The target is an AraC-type DNA-binding domain-containing protein from Vibrionales, possibly just one domain of it.

Target (residues written without a prefix): MNYAIEFHDANYPFLNVAARKKALKHSLLSVVEGLALIKLGKHEYAIEPGQHFWIPQGCLSALTFLPNTRVTRCAFSVRLTDVFPQQAGYVEPSALLSALIEKLVTTKARSEHQLNLLAVVRHEVLTLKPALTRSALTDSINQWTPGCESRVSIELCLVLTMREARKMKLSGKKQSEIVAKLFDNNLGEYEQLCFLVFGEAL

Starting antibody Fv (heavy chain H:, light chain L:, each numbered sequentially): VH: EVQLVESGGGLVQPGGSLRLSCAASGFTYDDQSVHWVRQAPGKGLEWVASILTGFGFTYYADSVKGRFTISADTSKNTAYLQMNSLRAEDTAVYYCARDEEDEEDGSVFRFYWGQGTLVTVSS VL: DIQMTQSPSSLSASVGDRVTITCRASQSKRRYFAWYQQKPGKAPKLLIYSADYLDSGVPSRFSGSRSGTDFTLTISSLQPEDFATYYCQQKSLLLLTFGQGTKVEIK

The predicted pose of the binder on its target:
């Protein structure tokens, strides 16, 4: 059975870094626990617990989910004839939409009840007003550079440093170069951080 | 006023177990790190284990890996060090310490120390 | 691992003397660098944090400074209560490292 609207509840125990790609569906992303980052153009936006973010179909973005992050996502097929919000950004759900998202977490997948709830979600999202705003955390992340002297927490600094290490690895840099640049030649620290942050060696 | 109080030390035979506690008061429950540091009689300070309570990261000195487990219960404002398979060389005063980043100036760290609890491992 | 070399390992000085203790660290980051005083039978007491910030209640005769990876604790005029062992401490991303200690004895 093909579902025009899907609901997903995902857990990220370790850092998850997605490649930059165009969205295939409209989606409403909600952060329950942890932290998600979405890069749009030149800027990266923090989505904190209790925040909701609209990602329209065709939006070019890169998502990062930090360790111990839980999110929900409502995804809407482009075959739906509704005129969905066309801008990406933070949204403030109505009281009804917020309650629907909460109820969906405990609702059996592909049940008639879930389908009824999602039909109401479909209507509620049409009036969302996405806006890009910059919190203090968003600004701090955009100003961050390796070295942990920025205004982000030490844990966030560790994770962002490891994301940079992953980027260097994927660009073909050797481990010795990564460790020298980012970890003061402390190979043991780098190896421990790989398991803490990614759950595995890079 | 920031206070850290260690407890759970005592005399134990080699191969035995102890659980140390570090109760904190005078600060909020959103601290980011707790450390255990030990000092053997007549020796210097040795780092043992750390926990970053935000993401739950734990890490250990090589001398204690596989034998010691650090944990925290943020609802009780308390950190723990579970020490198993104890050896004579684990005899030391065990201190807990925590660092806290200054929210207004993220470039400044402060370390707070407890008074220590003595662990003696002998037959 | 972070390497630290603290010197001297011990010194003797008279009341009123200027005392200097040096730690060479593997990193130059002042933010993660601290100095501690420890008297026999007592817990370490924080003196200086972030390389040059004096902790609350610490006498102004204590000061810290940094030049590159060389960190210095200075006691401008040694007092009888300053008889103690002094430790430097540095933190990497994960690891805490302490210097070997400097025992200050008063003549």
């Amino acid at each position: 059975m093909n579902y025009a609207i899907e609901f997903h509840d995902a857990n990220y125990p370790f850092l998850n870094v997605a490649a930059r790609k165009k969205a295939l569906k409209h989606s409403l992303l909600s952060v329950v626990e942890g932290l998600a980052l979405i890069k749009l153009g030149k800027h990266e936006y923090a989505i904190e617990p209790g925040q909701h973010f609209w990602i329209p179909q065709g939006c070019l973005s890169a998502l990062t989910f930090l360790p111990n992050t839980r999110v929900t996502r409502c995804a809407f097929s482009v075959r739906l004839t509704d005129v969905f919000p066309q801008q990406a950004g933070y949204v403030e759900p109505s009281a009804l939409l917020s309650a629907l998202i909460e109820k969906l977490v405990t609702t059996k997948a592909r049940s008639e009840h879930q389908l009824n709830l999602l039909a109401v979600v479909r209507h509620e999202v049409l009036t969302l007003k996405p806006a890009l705003t910059r919190s203090a955390l968003t600004d701090s992340i955009n100003q961050w550079t390796p070295g942990c002297e920025s205004r982000v927490s030490i844990e966030l600094c560790l994770v962002l440093t490891m994301r940079e290490a992953r980027k260097m690895k994927l660009s073909g840099k050797k481990q010795s170069e990564i460790v020298a640049k980012l970890f003061d030649n402390n190979l043991g620290e780098y190896e421990q951080l790989c398991f803490l942050v990614f759950g595995e060696a890079l | 006023e920031v206070q850290l109080v260690e407890s759970g030390g005592g005399l134990v035979q080699p191969g035995g177990s102890l659980r140390l506690s570090c109760a904190a008061s005078g600060f909020t429950y959103d601290d980011q790190s707790v450390h255990w540091v030990r000092q053997a009689p007549g020796k210097g300070l040795e780092w043992v284990a750390s926990i970053l309570t935000g993401f739950g990261f734990t890490y250990y000195a090589d001398s204690v890996k596989g034998r010691f487990t650090i944990s925290a219960d943020t609802s009780k404002n308390t950190a723990y060090l579970q020490m198993n398979s104890l050896r004579a060389e684990d005899t030391a005063v065990y201190y807990c310490a925590r660092d806290e980043e200054d929210e207004e100036d993220g470039s400044v760290f402060r370390f707070y120390w407890g008074q220590g609890t003595l662990v003696t491992v002998s037959s | 691992d972070i390497q630290m070399t603290q010197s001297p390992s011990s010194l003797s000085a008279s009341v009123g003397d200027r005392v200097t203790i040096t730690c060479r660290a593997s990193q130059s980051k002042r933010r993660y660098f601290a100095w501690y005083q420890q008297k026999p039978g007592k817990a370490p007491k924080l003196l200086i944090y972030s390389a040059d910030y004096l902790d609350s209640g610490v006498p102004s005769r204590f000061s810290g400074s940094r030049s590159g990876t060389d960190f210095t604790l200075t006691i401008s005029s040694l007092q009888p209560e300053d008889f103690a062992t002094y430790y430097c401490q540095q933190k990497s991303l994960l690891l805490l490292t302490f210097g070997q200690g400097t025992k200050v004895e008063i003549k």

All structures here are computed, so every effect on binding is a prediction and not a measurement.

The mutant H:G56→L + L:L93→G is predicted to weaken binding greatly. In the parent, H:G56 in CDR-H2 only grazes E155, while L:L93 in CDR-L3 rests against L158, F183 and L193, with a backbone hydrogen bond to E189. The mutant cannot be placed reliably on the target. Stripping a side chain from that hydrophobic patch is a plausible cause, but so is crowding at the former glycine. The starting design remains the parent.

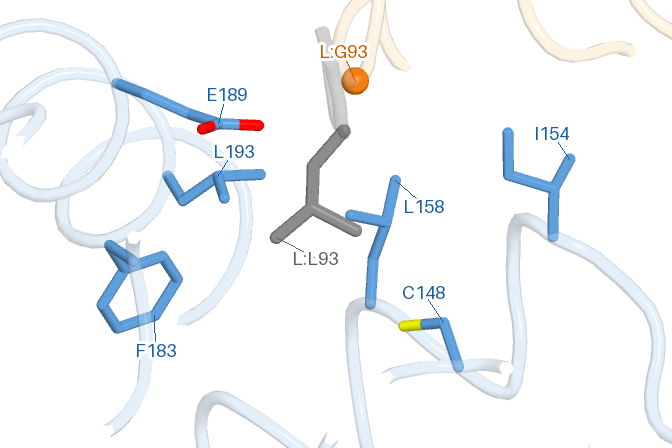
L:L93→G near C148, I154, L158, F183, E189 and L193, with the old side chain in gray, the new one in orange and target residues in blue. The close-ups each come from a single predicted structure, whose polar contacts are dashed; the description keeps to bonds found in a majority of the models.

With H:G106→P, predicted binding is essentially unchanged. This CDR-H3 position trades a glancing contact with S150 for one with R151. Elsewhere, H:F109 gains contact with I154 and L:Q27 loses contact with D184. The loop appears to tolerate a stiffer residue without profiting from it, and the replacement is not kept.

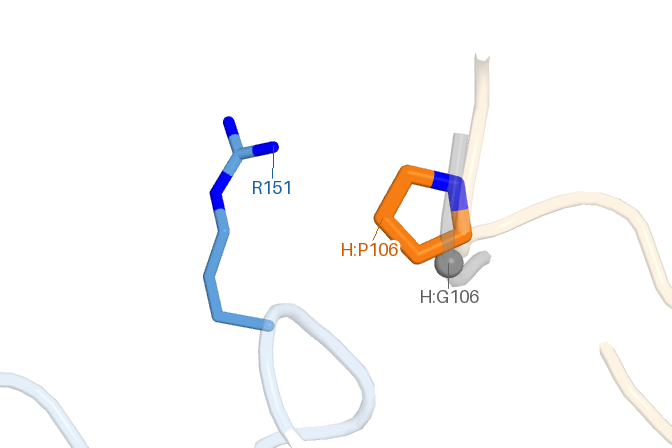
H:G106→P beside target R151.

H:Y59→W makes the modelled interaction stronger. The tyrosine in CDR-H2 hardly reaches Q192, whereas the tryptophan lies against it. The larger ring probably covers more of the target helix that carries Q192 and L196. This mutant becomes the parent.

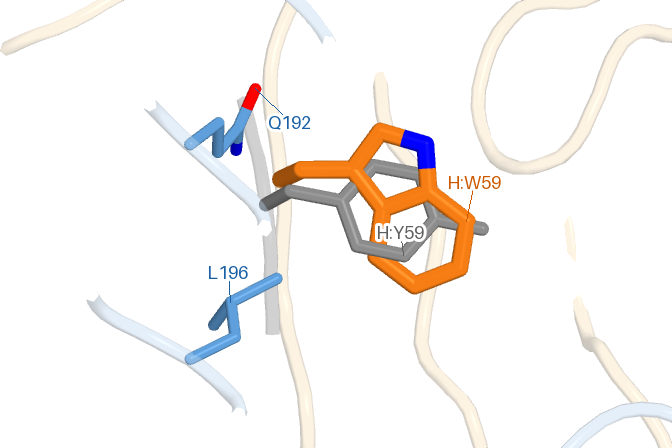
H:Y59→W with target Q192 and L196.

H:S107→R leaves the score about where it was. The serine in CDR-H3 brushes E149, but the arginine forms no lasting contact with the target, although H:E104 picks up a backbone hydrogen bond to R151. Placing a positive charge near an acidic residue does not guarantee a salt bridge. The parent stays.

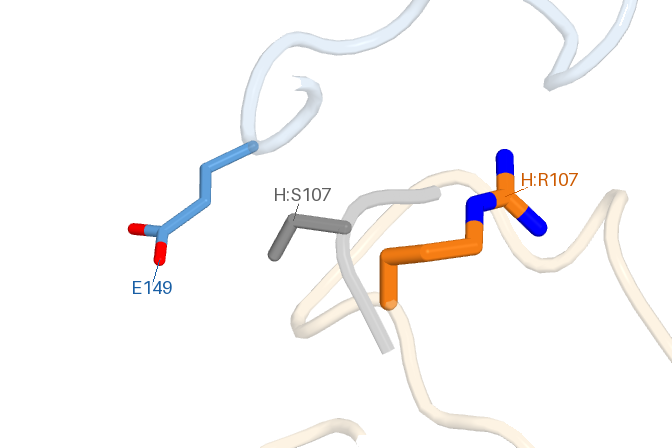
H:S107→R near target E149.

The modelled interface deteriorates with L:R31→K + L:S92→R. In CDR-L1, L:R31 hydrogen-bonds to the backbone of C148 and S150; lysine keeps the bond to S150 and leans on E149, but lets go of C148. In CDR-L3, L:S92 hydrogen-bonds to E189, while arginine forms salt bridges with D184 and E189 and bonds to the backbone of F183. These look attractive, yet H:W59 loses its contact with Q192, perhaps because the long side chain shifts the binder. The two effects cannot be separated here, and neither replacement is kept.

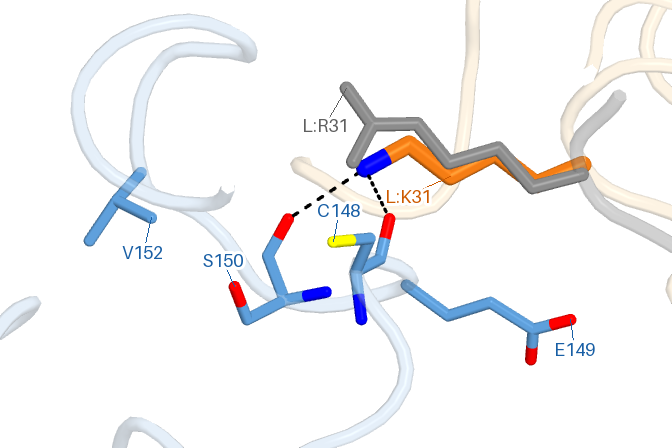
L:R31→K with target C148, E149, S150 and V152.

H:L52→A has little net effect on predicted binding. Leucine and alanine at this CDR-H2 position both touch E155. With the smaller residue, H:G56 gains a backbone hydrogen bond to E155 and H:F57 gains contact with L158 and V159, so the loop may settle in a way that offsets the lost bulk. The parent is retained.

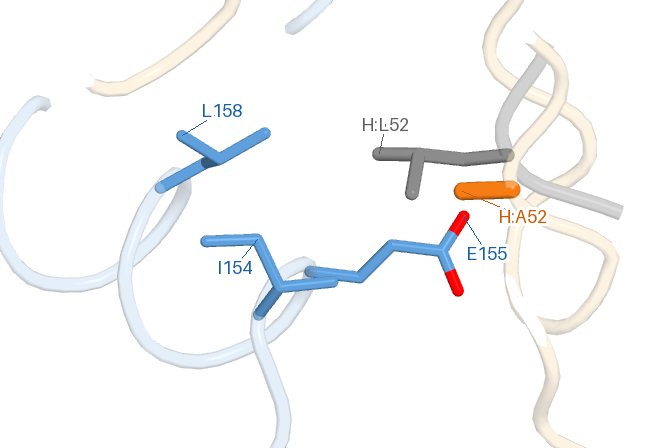
H:L52→A next to target I154, E155 and L158.

L:L93→Y is inferior by the score. The tyrosine keeps the leucine's contacts with L158, F183 and L193 and the backbone bond to E189, and it adds packing against T161 and E189 and a hydrogen bond to T161. However, H:W59 again comes away from Q192. The ring may be too large to sit in this patch without displacing other parts of the binder, so extra local contacts need not mean a better fit. Leucine stays.

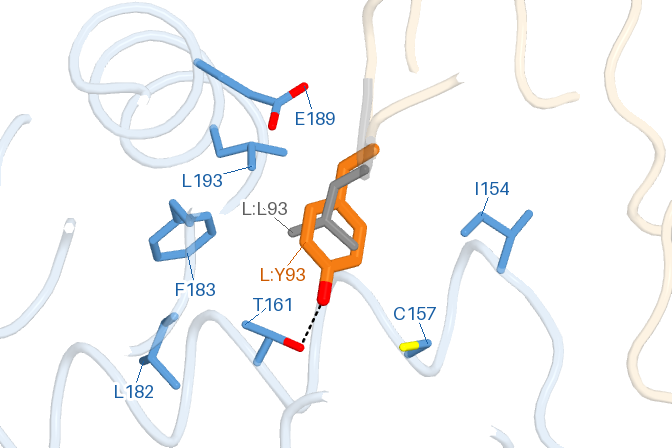
L:L93→Y among target I154, C157, T161, L182, F183, E189 and L193.

Predicted binding is reduced by H:L52→S + L:K29→S. H:S52 still touches E155 and adds a hydrogen bond to it. In CDR-L1, L:K29 only skims G147 and E149, and its replacement only skims D184. Since alanine is tolerated at H:52, lost bulk alone is an unlikely cause. Burying a hydroxyl or removing a positive charge near acidic residues could matter, but the contacts do not settle it. Both replacements are dropped.

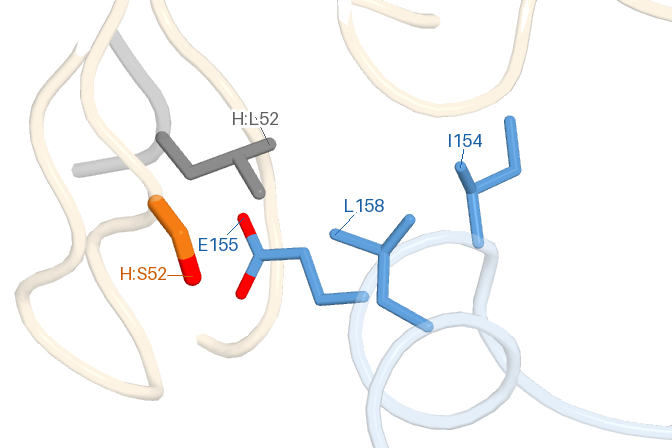
H:L52→S with target I154, E155 and L158.

For H:L52→R + H:G54→L, the modelled interaction gets much weaker, and no dependable binding arrangement emerges. In the parent, H:L52 lies against E155 and the backbone of H:G54 hydrogen-bonds to it. Arginine might seem a natural partner for the glutamate, but two enlarged side chains may not fit where CDR-H2 comes so close. Either could be responsible, and the parent stands.

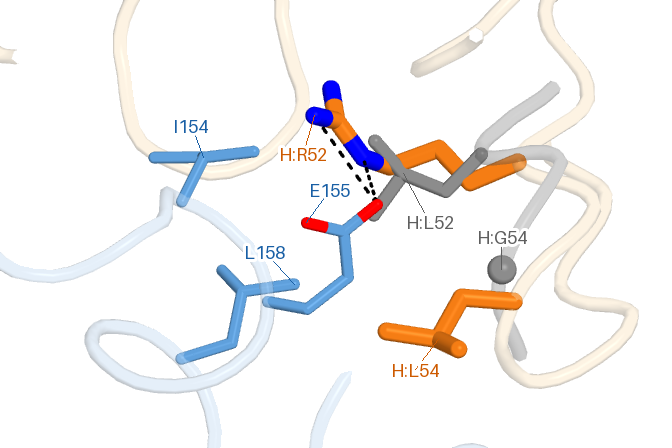
H:L52→R + H:G54→L near target I154, E155 and L158.

L:Y32→I + L:L94→H is far inferior by the score, with no trustworthy placement on the target. L:Y32 in CDR-L1 has only a faint contact with C148 in the parent. L:L94 in CDR-L3 is much more involved, fitting against E189, Q192, L193 and L196 and bonding to E189 through its backbone. A polar histidine on that partly hydrophobic helix face is the likelier problem, though it is not tested alone. The pair is discarded.

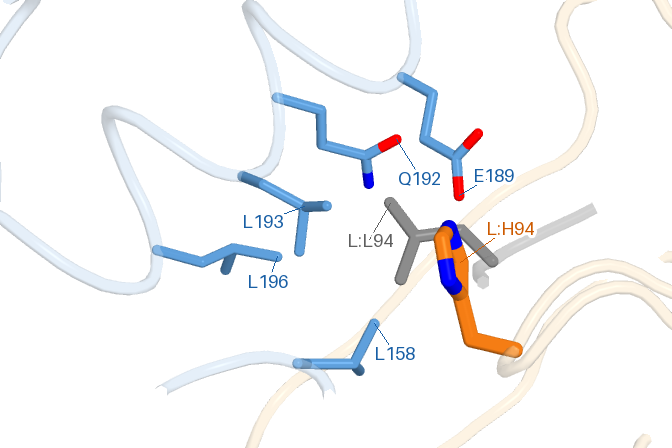
L:L94→H with target L158, E189, Q192, L193 and L196.

H:E104→P neither strengthens nor weakens the modelled interaction appreciably. The glutamate in CDR-H3 has no persistent target contact, while the proline makes a backbone hydrogen bond to R151, and L:K29 gains a salt bridge with D184. As with the other replacements in this stretch of the loop, peripheral contacts change without a clear benefit. The parent is kept.

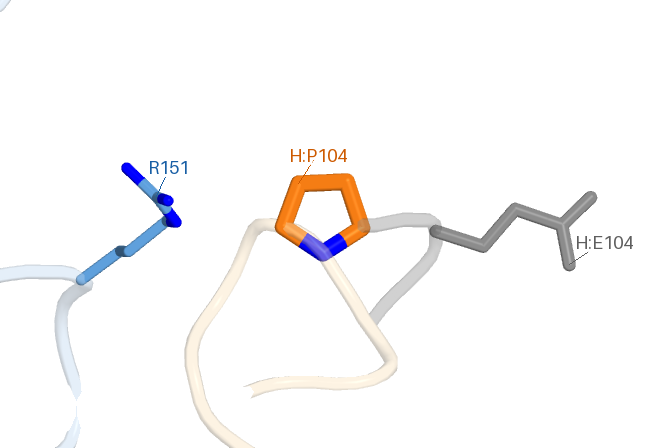
H:E104→P beside target R151, with the parent superimposed on the mutant's pose.

The modelled interface improves with H:L52→I + H:D99→Y. Isoleucine touches E155 as leucine did, and neither residue at H:99 in CDR-H3 contacts the target steadily. The differences lie around them. E155 gives up its bonds to the backbone of H:G54 and H:F55 and instead bonds to the backbone and side chain of H:S33, while H:G54 bonds to N68. The negative charge of H:D31 is also no longer close to E155. This rearrangement may give the glutamate a better environment, though it cannot be assigned to either replacement. Both enter the new parent.

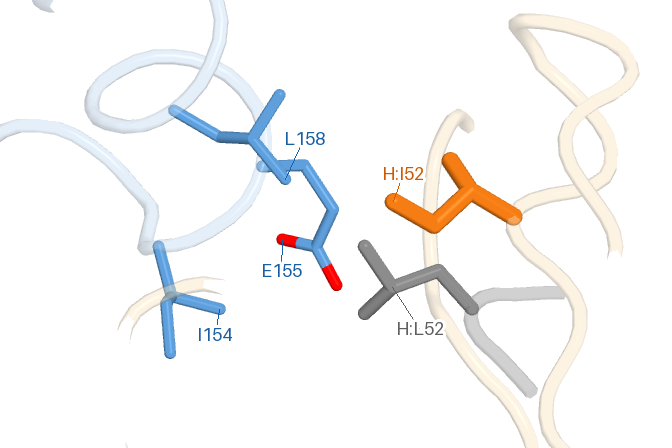
H:L52→I alongside target I154, E155 and L158.

L:K29→I + L:L94→M sharply reduces predicted binding, leaving the binder's position uncertain. The parent's L:K29 makes only marginal contact with G147, E149 and D184, whereas L:L94 is seated against E189, Q192, L193 and L196. Methionine is hydrophobic too, but it is unbranched and more flexible, and may not reproduce that fit. Loss of the lysine could also contribute. Neither replacement is carried forward.

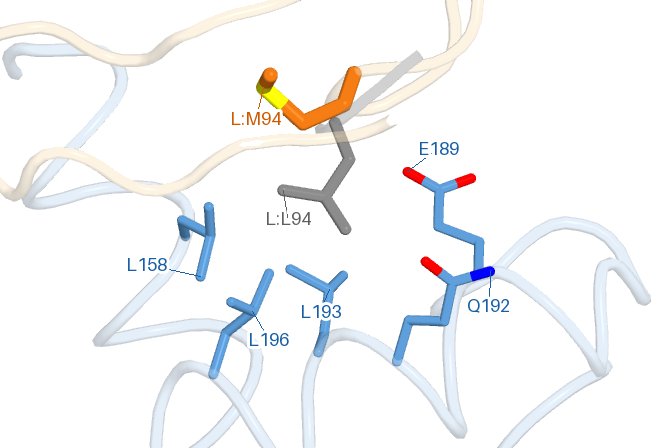
L:L94→M, from the pairing with L:K29→I, with target L158, E189, Q192, L193 and L196.

L:Y32→L + L:L94→M is predicted to weaken binding by a large margin. L:L32 touches I154, as the tyrosine does in this parent. L:M94 keeps the contacts with E189, Q192 and L193 but misses L196. Elsewhere, L:K91 loses contact with I154 as H:Y99 gains it, and the backbone bond to N68 passes from H:G54 to H:F55. Every mutant lacking L:L94 fares very poorly, which points to that leucine, although each carries a second replacement. The parent stays.

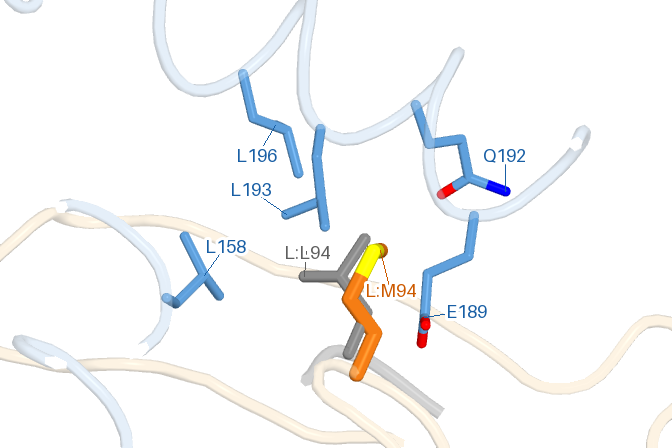
L:L94→M, from the pairing with L:Y32→L, with target L158, E189, Q192, L193 and L196.

Predicted binding is improved by H:Q32→R + H:S33→G in CDR-H1. The glutamine scarcely meets E155, while the arginine lies along both S153 and E155. Glycine gives up the serine's side-chain contacts with E155 but preserves the backbone hydrogen bond. No salt bridge is seen, so the gain may come from added packing, a more positive environment for E155, or the room left by glycine. The two replacements are carried forward together.

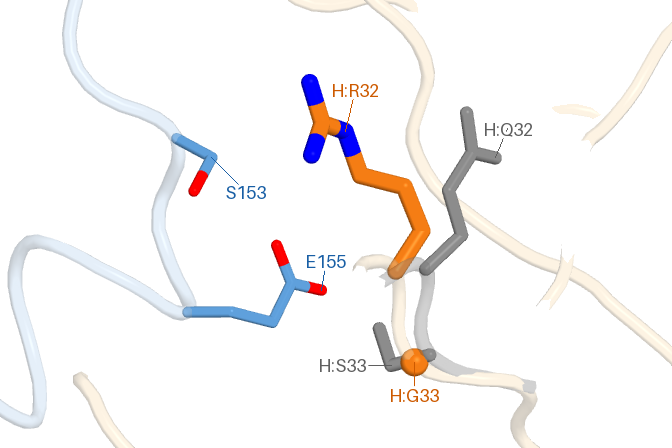
H:Q32→R + H:S33→G with target S153 and E155.

L:S92→R on its own makes the modelled interaction far weaker. The parent's serine hydrogen-bonds to E189, while the arginine mutant has no reliable pose. Despite the acidic residues nearby, this position seems better suited to a small side chain, and the arginine may also have contributed to the earlier decline with L:R31→K. Serine is retained.

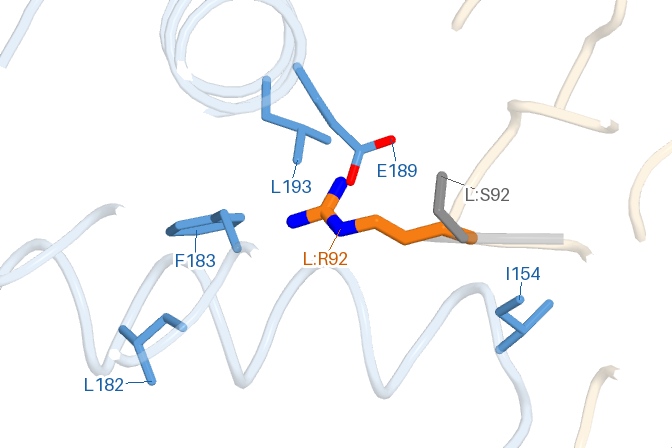
L:S92→R superimposed on the parent's pose, near target I154, L182, F183, E189 and L193.

H:W59→Y + L:S92→R is much inferior by the score, and its placement is unresolved. It removes the tryptophan, which in this parent rests on L196, along with the serine that bonds to E189. Because L:S92→R alone already causes a large drop, the result says little about the return to tyrosine. The parent is unchanged.

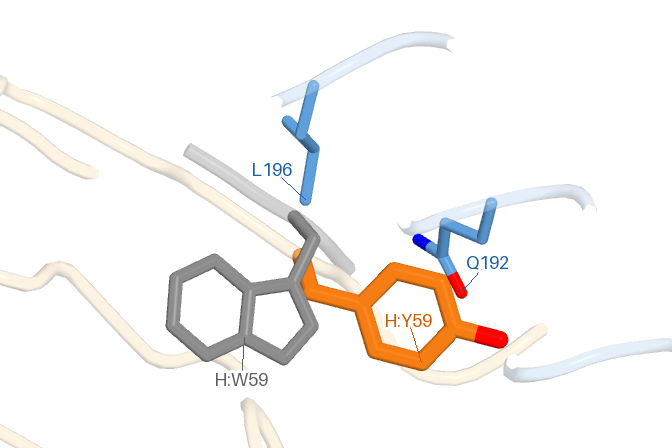
H:W59→Y superimposed on the parent's pose, beside target Q192 and L196.

The best design overall carries H:Q32→R + H:S33→G + H:L52→I + H:Y59→W + H:D99→Y, with the original light chain. It is far superior to the starting design by the score, and its interface is modelled with confidence.

Final sequence: VH: EVQLVESGGGLVQPGGSLRLSCAASGFTYDDRGVHWVRQAPGKGLEWVASIITGFGFTWYADSVKGRFTISADTSKNTAYLQMNSLRAEDTAVYYCARYEEDEEDGSVFRFYWGQGTLVTVSS VL: DIQMTQSPSSLSASVGDRVTITCRASQSKRRYFAWYQQKPGKAPKLLIYSADYLDSGVPSRFSGSRSGTDFTLTISSLQPEDFATYYCQQKSLLLLTFGQGTKVEIK

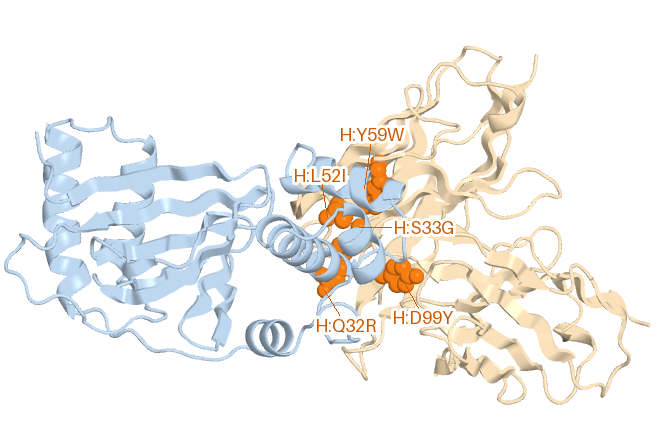
The whole final complex, with the target in pale blue, the binder in pale orange and the side chains that differ from the start as orange spheres.

The predictions favor a binder that covers the hydrophobic surfaces of two target helices with side chains of the right shape. L:L93 sits against C157, L158, T161, F183 and L193, and L:L94 against E189, Q192, L193 and L196. Leucine is the best-supported choice at both: tyrosine is inferior at L:93, and glycine there, or histidine or methionine at L:94, appears only in much poorer double mutants. Aromatic residues extend the cover, with H:F55 on L66, P67, E155 and V159, H:F57 on P67, L196 and V197, and H:W59 on L196. Tryptophan is preferred to tyrosine at H:59, while the phenylalanines remain untested.

Two glutamates anchor the polar contacts. E189 takes hydrogen bonds from the small L:S92 and the backbone of L:L94. E155 is best served by H:R32 alongside it, a backbone bond from H:G33 and a modest nonpolar residue at H:52, where isoleucine arrives together with H:Y99. Around the edge, L:R30 forms a salt bridge with E149, L:R31 bonds to the backbone of S150 and V152, and L:Y32 engages I154.

The predictions argue against arginine at L:92 and, less directly, against enlarging H:G54 or H:G56 or making H:52 polar. The replacements tried at H:104, H:106 and H:107 offer no clear gain. An added hydrogen bond or salt bridge is not enough to improve predicted binding, and it should be judged by whether the surrounding packing survives.